# Antibody Fv design against ribosomal protein uS11

The target was uS11, a protein of the small ribosomal subunit, from Rubrobacter xylanophilus.

Target sequence: MGRQRQQRSRGSRSRRRVRKNISTAVVHIKSSFNNTIISVTDQEGNVIAWESAGSMGFKGSRKSTPYAAQMTAESAANKAMEHGVKRVDIQVKGHGSGRDMAARTFQAMGIEVLSIKDVTGQPHNGCRPPKRRRG

Starting Fv, heavy chain (HC) and light chain (LC): VH: EVQLLESGPGLVKPSQTLSLTCTVSGGSISNFYYNWSWIRQHPGKGLEWIGYIFVNGVTHYNPSLKSRVAMSVDTSKNQFSLTLSSVTAADTAVYYCARRSSGIIALDIWGQGTLVTVSS VL: DIQMTQSPSSLSASVGDRVTIACRASQSIYGFLNWYQQKPGKAPKLLIYAADDLHSGVPSRFSGSGSGTDFTLTISSVRPEDFATYFCQQGDVTTSTFGQGTKVDIK

Co-folded model of the target and the binder:
Amino acid sequence: MGRQRQQRSRGSRSRRRVRKNISTAVVHIKSSFNNTIISVTDQEGNVIAWESAGSMGFKGSRKSTPYAAQMTAESAANKAMEHGVKRVDIQVKGHGSGRDMAARTFQAMGIEVLSIKDVTGQPHNGCRPPKRRRG
Amino acid sequence: EVQLLESGPGLVKPSQTLSLTCTVSGGSISNFYYNWSWIRQHPGKGLEWIGYIFVNGVTHYNPSLKSRVAMSVDTSKNQFSLTLSSVTAADTAVYYCARRSSGIIALDIWGQGTLVTVSS
Amino acid sequence: DIQMTQSPSSLSASVGDRVTIACRASQSIYGFLNWYQQKPGKAPKLLIYAADDLHSGVPSRFSGSGSGTDFTLTISSVRPEDFATYFCQQGDVTTSTFGQGTKVDIK
Repeated sequence: MGRQRQQRSRGSRSRRRVRKNISTAVVHIKSSFNNTIISVTDQEGNVIAWESAGSMGFKGSRKSTPYAAQMTAESAANKAMEHGVKRVDIQVKGHGSGRDMAARTFQAMGIEVLSIKDVTGQPHNGCRPPKRRRG
Repeated sequence: EVQLLESGPGLVKPSQTLSLTCTVSGGSISNFYYNWSWIRQHPGKGLEWIGYIFVNGVTHYNPSLKSRVAMSVDTSKNQFSLTLSSVTAADTAVYYCARRSSGIIALDIWGQGTLVTVSS
Repeated sequence: DIQMTQSPSSLSASVGDRVTIACRASQSIYGFLNWYQQKPGKAPKLLIYAADDLHSGVPSRFSGSGSGTDFTLTISSVRPEDFATYFCQQGDVTTSTFGQGTKVDIK
């Protein structure tokens, strides 16, 4: 099917806020003892959504809990579904307590999980969270 | 402002199916950041979660009710629904619909509740 | 299954009293605990989410604390409109469990 519409910004065309219509994506879960960071990319590694426990407003030690991981994953999954994501491959990295909870949350929200792979210690290709602040 | 209103029969006979609908006004049921829940409260007792449904049709149910419960969403009517099969007097309760916000993982808007009595 | 146990089941207080209500989870819920207020004949209303965050419009006399398995709702100085039943609730994306409730009555 054809090209998706580009959303036109009033007074500016520098930002491209177009739904990507990406049905299959890759989820990258980085879990440490003090944070959980989740990014969702297309198959080429371009970030289409991300979230972290810190940007969700969690305070203190709560940023590293499995419950904070669930909140972060729900937010990332919702953003991914706005882009049409229906299926994901999940890559988990690190040894934090929330990585399993984050992966389970994607599945519980009805996104088809095609695989889960522990990539702790493996190099990432083209895959990193954006530096932009969340709202 | 977003409001929720339960509707359905107030009296159901034993062994029949209880059917309830929640109508959402002042907001869209299709927003991915919300999912939709049913809760009941038996006379003089506490709250029992029945289940919730995402707009994409995914459901999660209380294990104690799972074999008898079904929920659905009708985005064209801005409604979600509950059926509970094979009811008994133990299913007599006030039934509430509620909105669950994934941003706070809480039930932030509730309907007024509707009493359903199961009696011969 | 996670069970939520509130204590006490009921209490009496005078206007101006400090009221505390406890909620215990059967296993760690990592600070994700909500508190609701319910008045007779009315639906519950959300007071506190994430153990200690006040929902919009909730007076600052309400506060929550706790993590893991043990949580507390506090009303620093009870007002007449605070006499109600209070419920704790835990929930993840797949399940939810309410405590049995604590009724706060006027003395």

The site was largely helical, running from target R62 to E82 and from M101 to G110. Numbering is sequential along each chain and follows no antibody scheme. All structures and binding effects described here were computed, not measured. Each step applied replacements to the best design so far, the incumbent, and was compared with it.

## The HC loops and the central target helix

Step 1 replaced Y with S at HC position 33 and N with G at HC position 35. No effect on affinity was predicted. In CDR-H1, Y33 had packed against target N78, which the short serine only grazed, while position 35 made no steady contact either way. HC S102 gained a hydrogen bond to target E74. The starting design remained the incumbent.

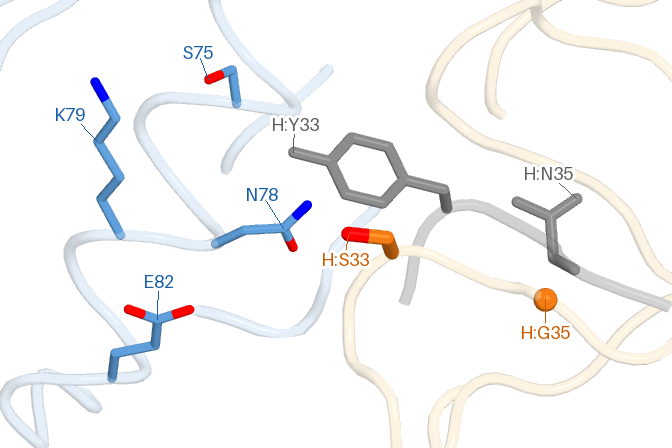
HC Y to S at position 33 and N to G at position 35 near target N78 and E82, with old side chains gray, new ones orange and target residues blue. In every panel, a dashed line is a polar contact in that particular model; a bond that most other predictions lack is treated as absent in the text.

In step 2, incorporating Y to N at HC position 33 and I to M at HC position 105 was not expected to alter affinity. Asparagine also largely lost contact with target N78, again suggesting that the ring was dispensable. In CDR-H3, methionine preserved the isoleucine's packing on target Q70 and M71, though not on Y67. Neither replacement was kept.

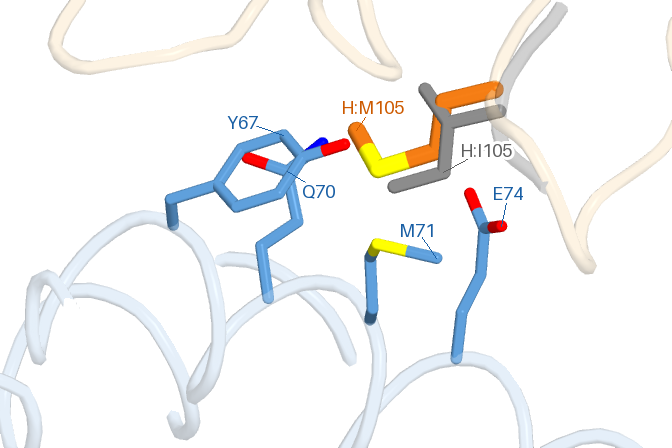
HC I to M at position 105, with target Y67, Q70, M71 and E74.

Step 3 paired I to L at HC position 104 with A to E at LC position 51, and predicted binding stayed put. Position 104 acquired a backbone hydrogen bond to target Y67, and HC S102 again bonded to target E74. LC position 51 had no steady contact before or after. The added bonds brought no evident advantage, and the incumbent stood.

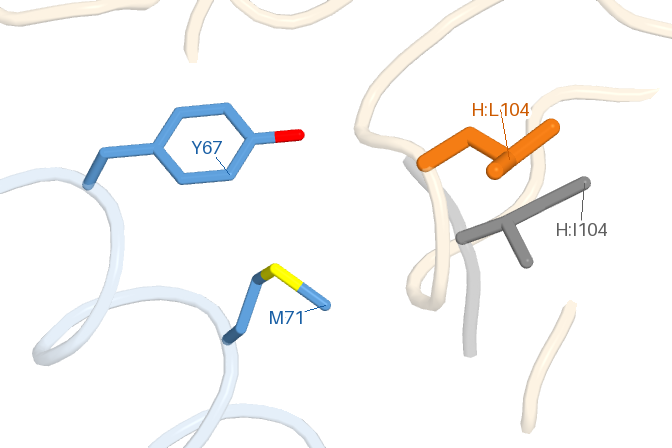
HC I to L at position 104, with target Y67 and M71.

The step 4 variant, with Y to L at HC position 33 and S to N at HC position 102, was predicted to bind far more weakly than the incumbent. It could not be placed reliably on the target. Because position 33 had tolerated other residues, suspicion fell on position 102, where serine had packed against target E74 and asparagine may have been too large.

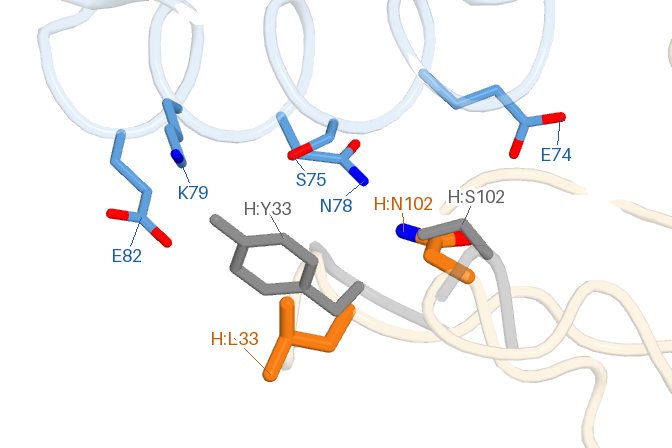
HC Y to L at position 33 and S to N at position 102, laid onto the earlier pose near target E74 and N78.

## The surface around target Y67 and Q70

Step 5 combined I to Y at HC position 104 with G to D at LC position 31. The predicted effect on affinity was detrimental. Like leucine earlier, tyrosine made a backbone hydrogen bond to target Y67, and HC S102 bonded to target E74, but HC F32 lost its packing on target M81. Where glycine had made no steady contact, aspartate merely brushed target T65 and Y67. A carboxylate may have suited this aromatic surface poorly, although neither replacement was isolated.

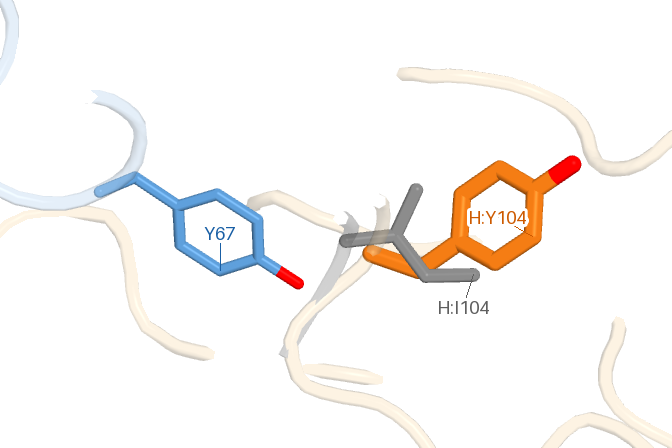
HC I to Y at position 104 beside target Y67, with the old binder laid onto the new pose.

In step 6, incorporating G to D at HC position 103 and V to L at LC position 93 left computed affinity about the same. Position 103 stayed marginal to target M71. In CDR-L3, leucine retained the valine's packing on target Q70 and T105 but traded E74 for A108, apparently an even exchange. The incumbent was unchanged.

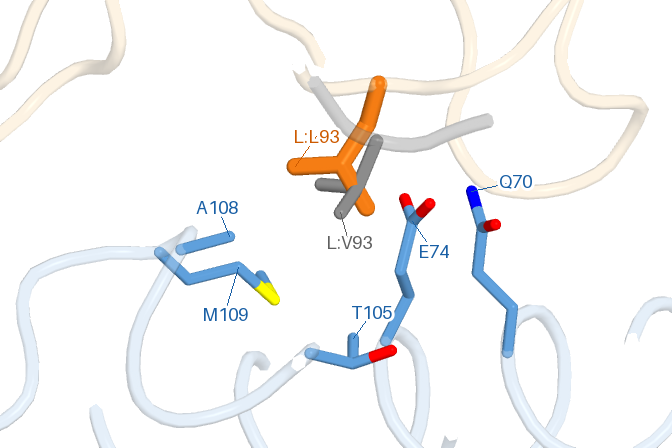
LC V to L at position 93, with target Q70, E74, T105 and A108.

Step 7 introduced F to K at LC position 32 and D to L at LC position 92, and predicted binding fell sharply. No dependable model of the complex emerged. F32 had packed against target Y67, whereas D92 had only skimmed target Q70. Exchanging an aromatic contact for a charge was a plausible cause, but the aspartate may also have mattered.

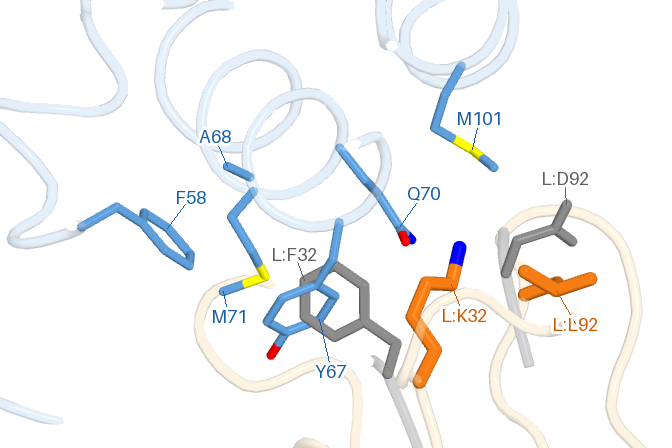
LC F to K at position 32 and D to L at position 92, near target Y67, Q70 and M101.

The step 8 variant, carrying I to L at HC position 104 and V to W at LC position 93, was a far weaker binder in the predictions. Its position on the target was uncertain. Since the same leucine had been tolerated in step 3, tryptophan was the likely cause. The space that valine occupied among target Q70, E74 and T105 probably could not hold an indole ring.

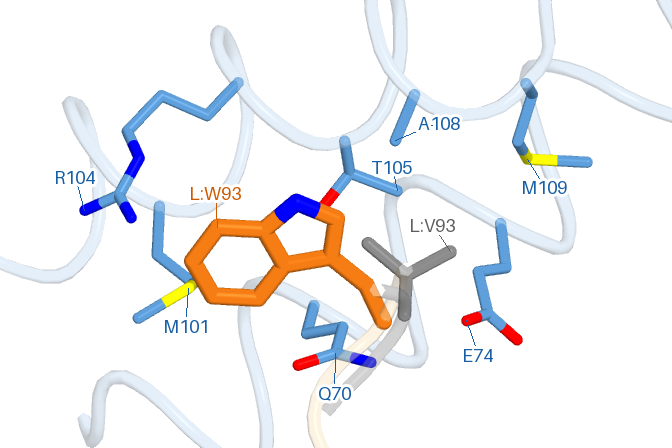
LC V to W at position 93, with target Q70, E74, T105 and A108.

Step 9 replaced G with L at LC position 31 and D with Q at LC position 53. The predicted effect on affinity was beneficial. Leucine packed against target Y67, giving that ring a nonpolar partner that glycine could not supply. Position 53, in CDR-L2, only exchanged a glancing contact with target K59 for one with R62. Leucine thus seemed the likelier contributor, though both replacements entered the new incumbent.

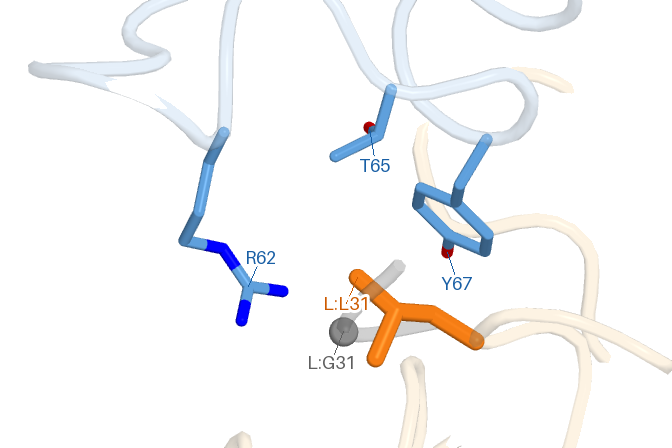
LC G to L at position 31, with target R62, T65 and Y67.

## The interface near target N78 and M109

In step 10, incorporating F to R at HC position 32 and G to M at LC position 91 was predicted to boost affinity. Arginine kept the phenylalanine's packing on target N78, but lost its backbone hydrogen bond there and its packing on M81 and E82. Position 91 had no steady contact in either form. Elsewhere, HC I105 and LC V93 gained backbone hydrogen bonds to target Y67 and Q70, respectively. Lost were HC S102's packing on target E74, HC I104's bond to Y67 and a salt bridge from LC D92 to R104. These mixed changes did not clearly explain the gain. Both replacements were carried forward.

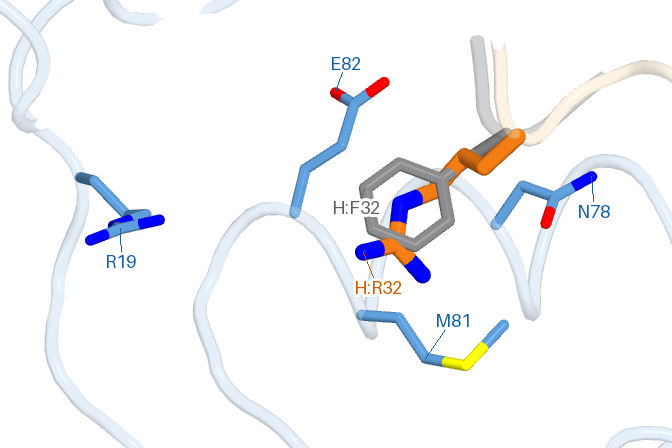
HC F to R at position 32, with target N78, M81 and E82.

Step 11 brought R to D at HC position 32 and F to P at HC position 54, and modelled binding dropped steeply. No credible binding geometry was obtained. Aspartate may have been repelled by nearby target E82, while proline removed the ring that had packed on target M109 and could have distorted CDR-H2.

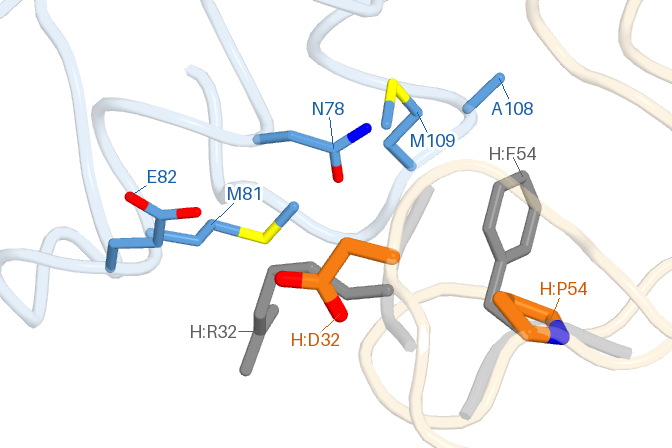
HC R to D at position 32 and F to P at position 54, laid onto the earlier pose near target N78, E82 and M109.

The step 12 variant, with F to I at HC position 54 and A to S at LC position 50, was expected to bind more weakly than the incumbent. Isoleucine still packed on target M109, and serine kept the alanine's contact with target Y67 while adding a hydrogen bond to R62. However, HC I105 lost its backbone bond to Y67, and LC L31 lost contact with target T65. The broad phenylalanine ring may have suited methionine better, but the two effects were not separated.

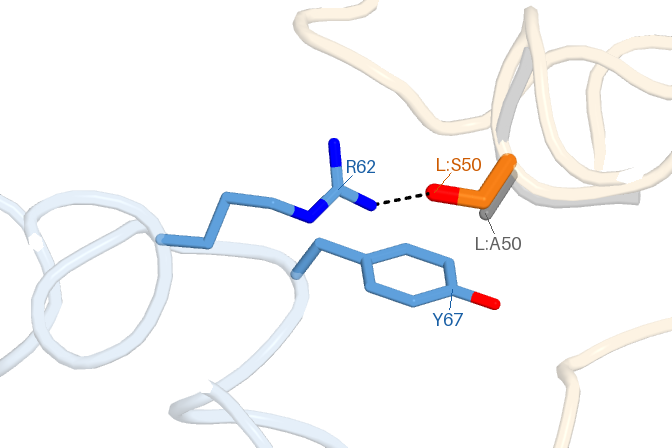
LC A to S at position 50, with target R62 and Y67.

## The LC loops and the adjoining CDR-H3

Step 13 paired L to W at LC position 31 with D to R at LC position 92. The predicted effect on affinity was strongly detrimental, and the binder could not be positioned with confidence. Tryptophan may have overfilled the space where leucine packed on target T65 and Y67. Arginine, replacing an aspartate that lay lightly against target Q70 and R104, could have been repelled by the latter.

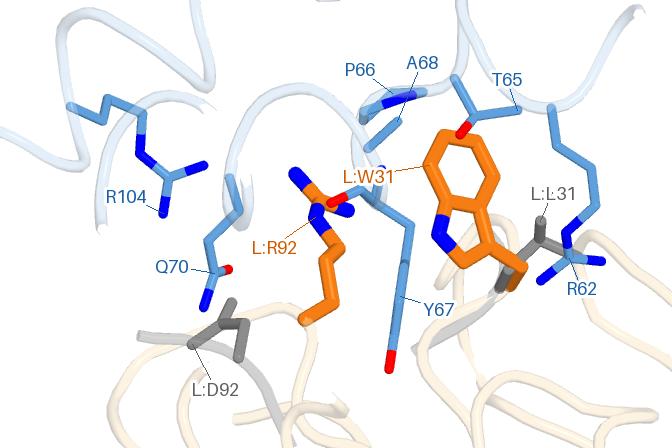
LC L to W at position 31 and D to R at position 92, laid onto the earlier pose near target T65, Y67 and R104.

In step 14, incorporating R to Y at HC position 100 and L to R at LC position 31 was predicted to reduce affinity greatly. Tyrosine hydrogen-bonded to target Q70 and E74 but could not reproduce the salt bridge to E74. At position 31, packing on target T65 and Y67 gave way to a positive charge near target R62. The backbone bond to Y67 shifted from HC I105 to I104, and LC V93 lost contact with target T105. Both charge changes plausibly contributed.

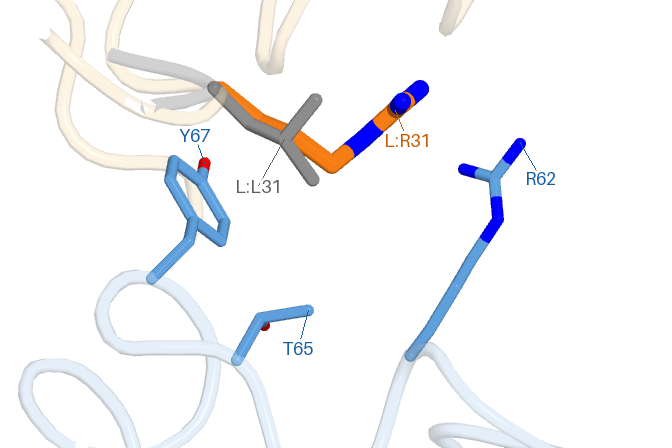
LC L to R at position 31, with target R62, T65 and Y67.

Step 15 combined D to K at HC position 108 with V to I at LC position 93, and predicted binding went up. Isoleucine kept the valine's backbone hydrogen bond to target Q70 and its packing on Q70, T105 and A108, and also reached E74. One extra carbon may have improved the fit, although position 108, which had no steady contact before or after, could have acted indirectly. Both replacements were retained.

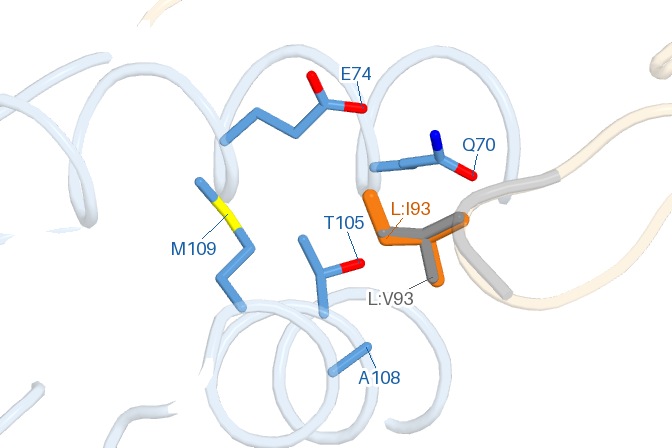
LC V to I at position 93, with target Q70, E74, T105 and A108.

## The complete interface

The best design combined the replacements from steps 9, 10 and 15. Its interface was modelled with confidence, and it was predicted to bind far better than the starting Fv.

Final sequence: VH: EVQLLESGPGLVKPSQTLSLTCTVSGGSISNRYYNWSWIRQHPGKGLEWIGYIFVNGVTHYNPSLKSRVAMSVDTSKNQFSLTLSSVTAADTAVYYCARRSSGIIALKIWGQGTLVTVSS VL: DIQMTQSPSSLSASVGDRVTIACRASQSIYLFLNWYQQKPGKAPKLLIYAADQLHSGVPSRFSGSGSGTDFTLTISSVRPEDFATYFCQQMDITTSTFGQGTKVDIK

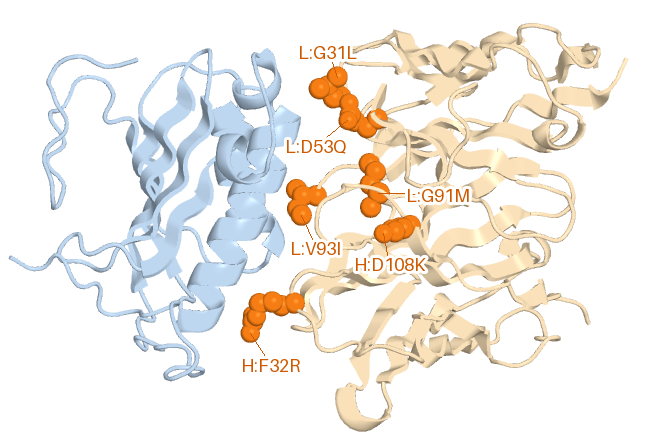
The final complex, with the target pale blue, the binder pale orange and side chains differing from the start as orange spheres.

The predictions favored nonpolar packing around target Y67, supplied by LC L31, F32 and A50 and HC I105. Leucine was preferred at LC position 31; variants with aspartate, arginine or tryptophan there all fared worse. LC position 93 suited a branched aliphatic residue among target Q70, E74, T105 and A108, with isoleucine in the best design and tryptophan disfavored.

Near target A108 and M109, the favored designs kept aromatic HC F54, together with V58 and hydrogen bonds from HC N56 and H60 to the target backbone. They also kept two salt bridges, HC R100 to target E74 and LC D52 to target R62. HC position 33 was comparatively tolerant.

With the caveat that replacements were always tested in pairs, the predictions favored retaining HC S102 and LC D92, and avoiding bulky rings at LC positions 31 and 93, positive charge beside target R62 or R104, and proline at HC position 54.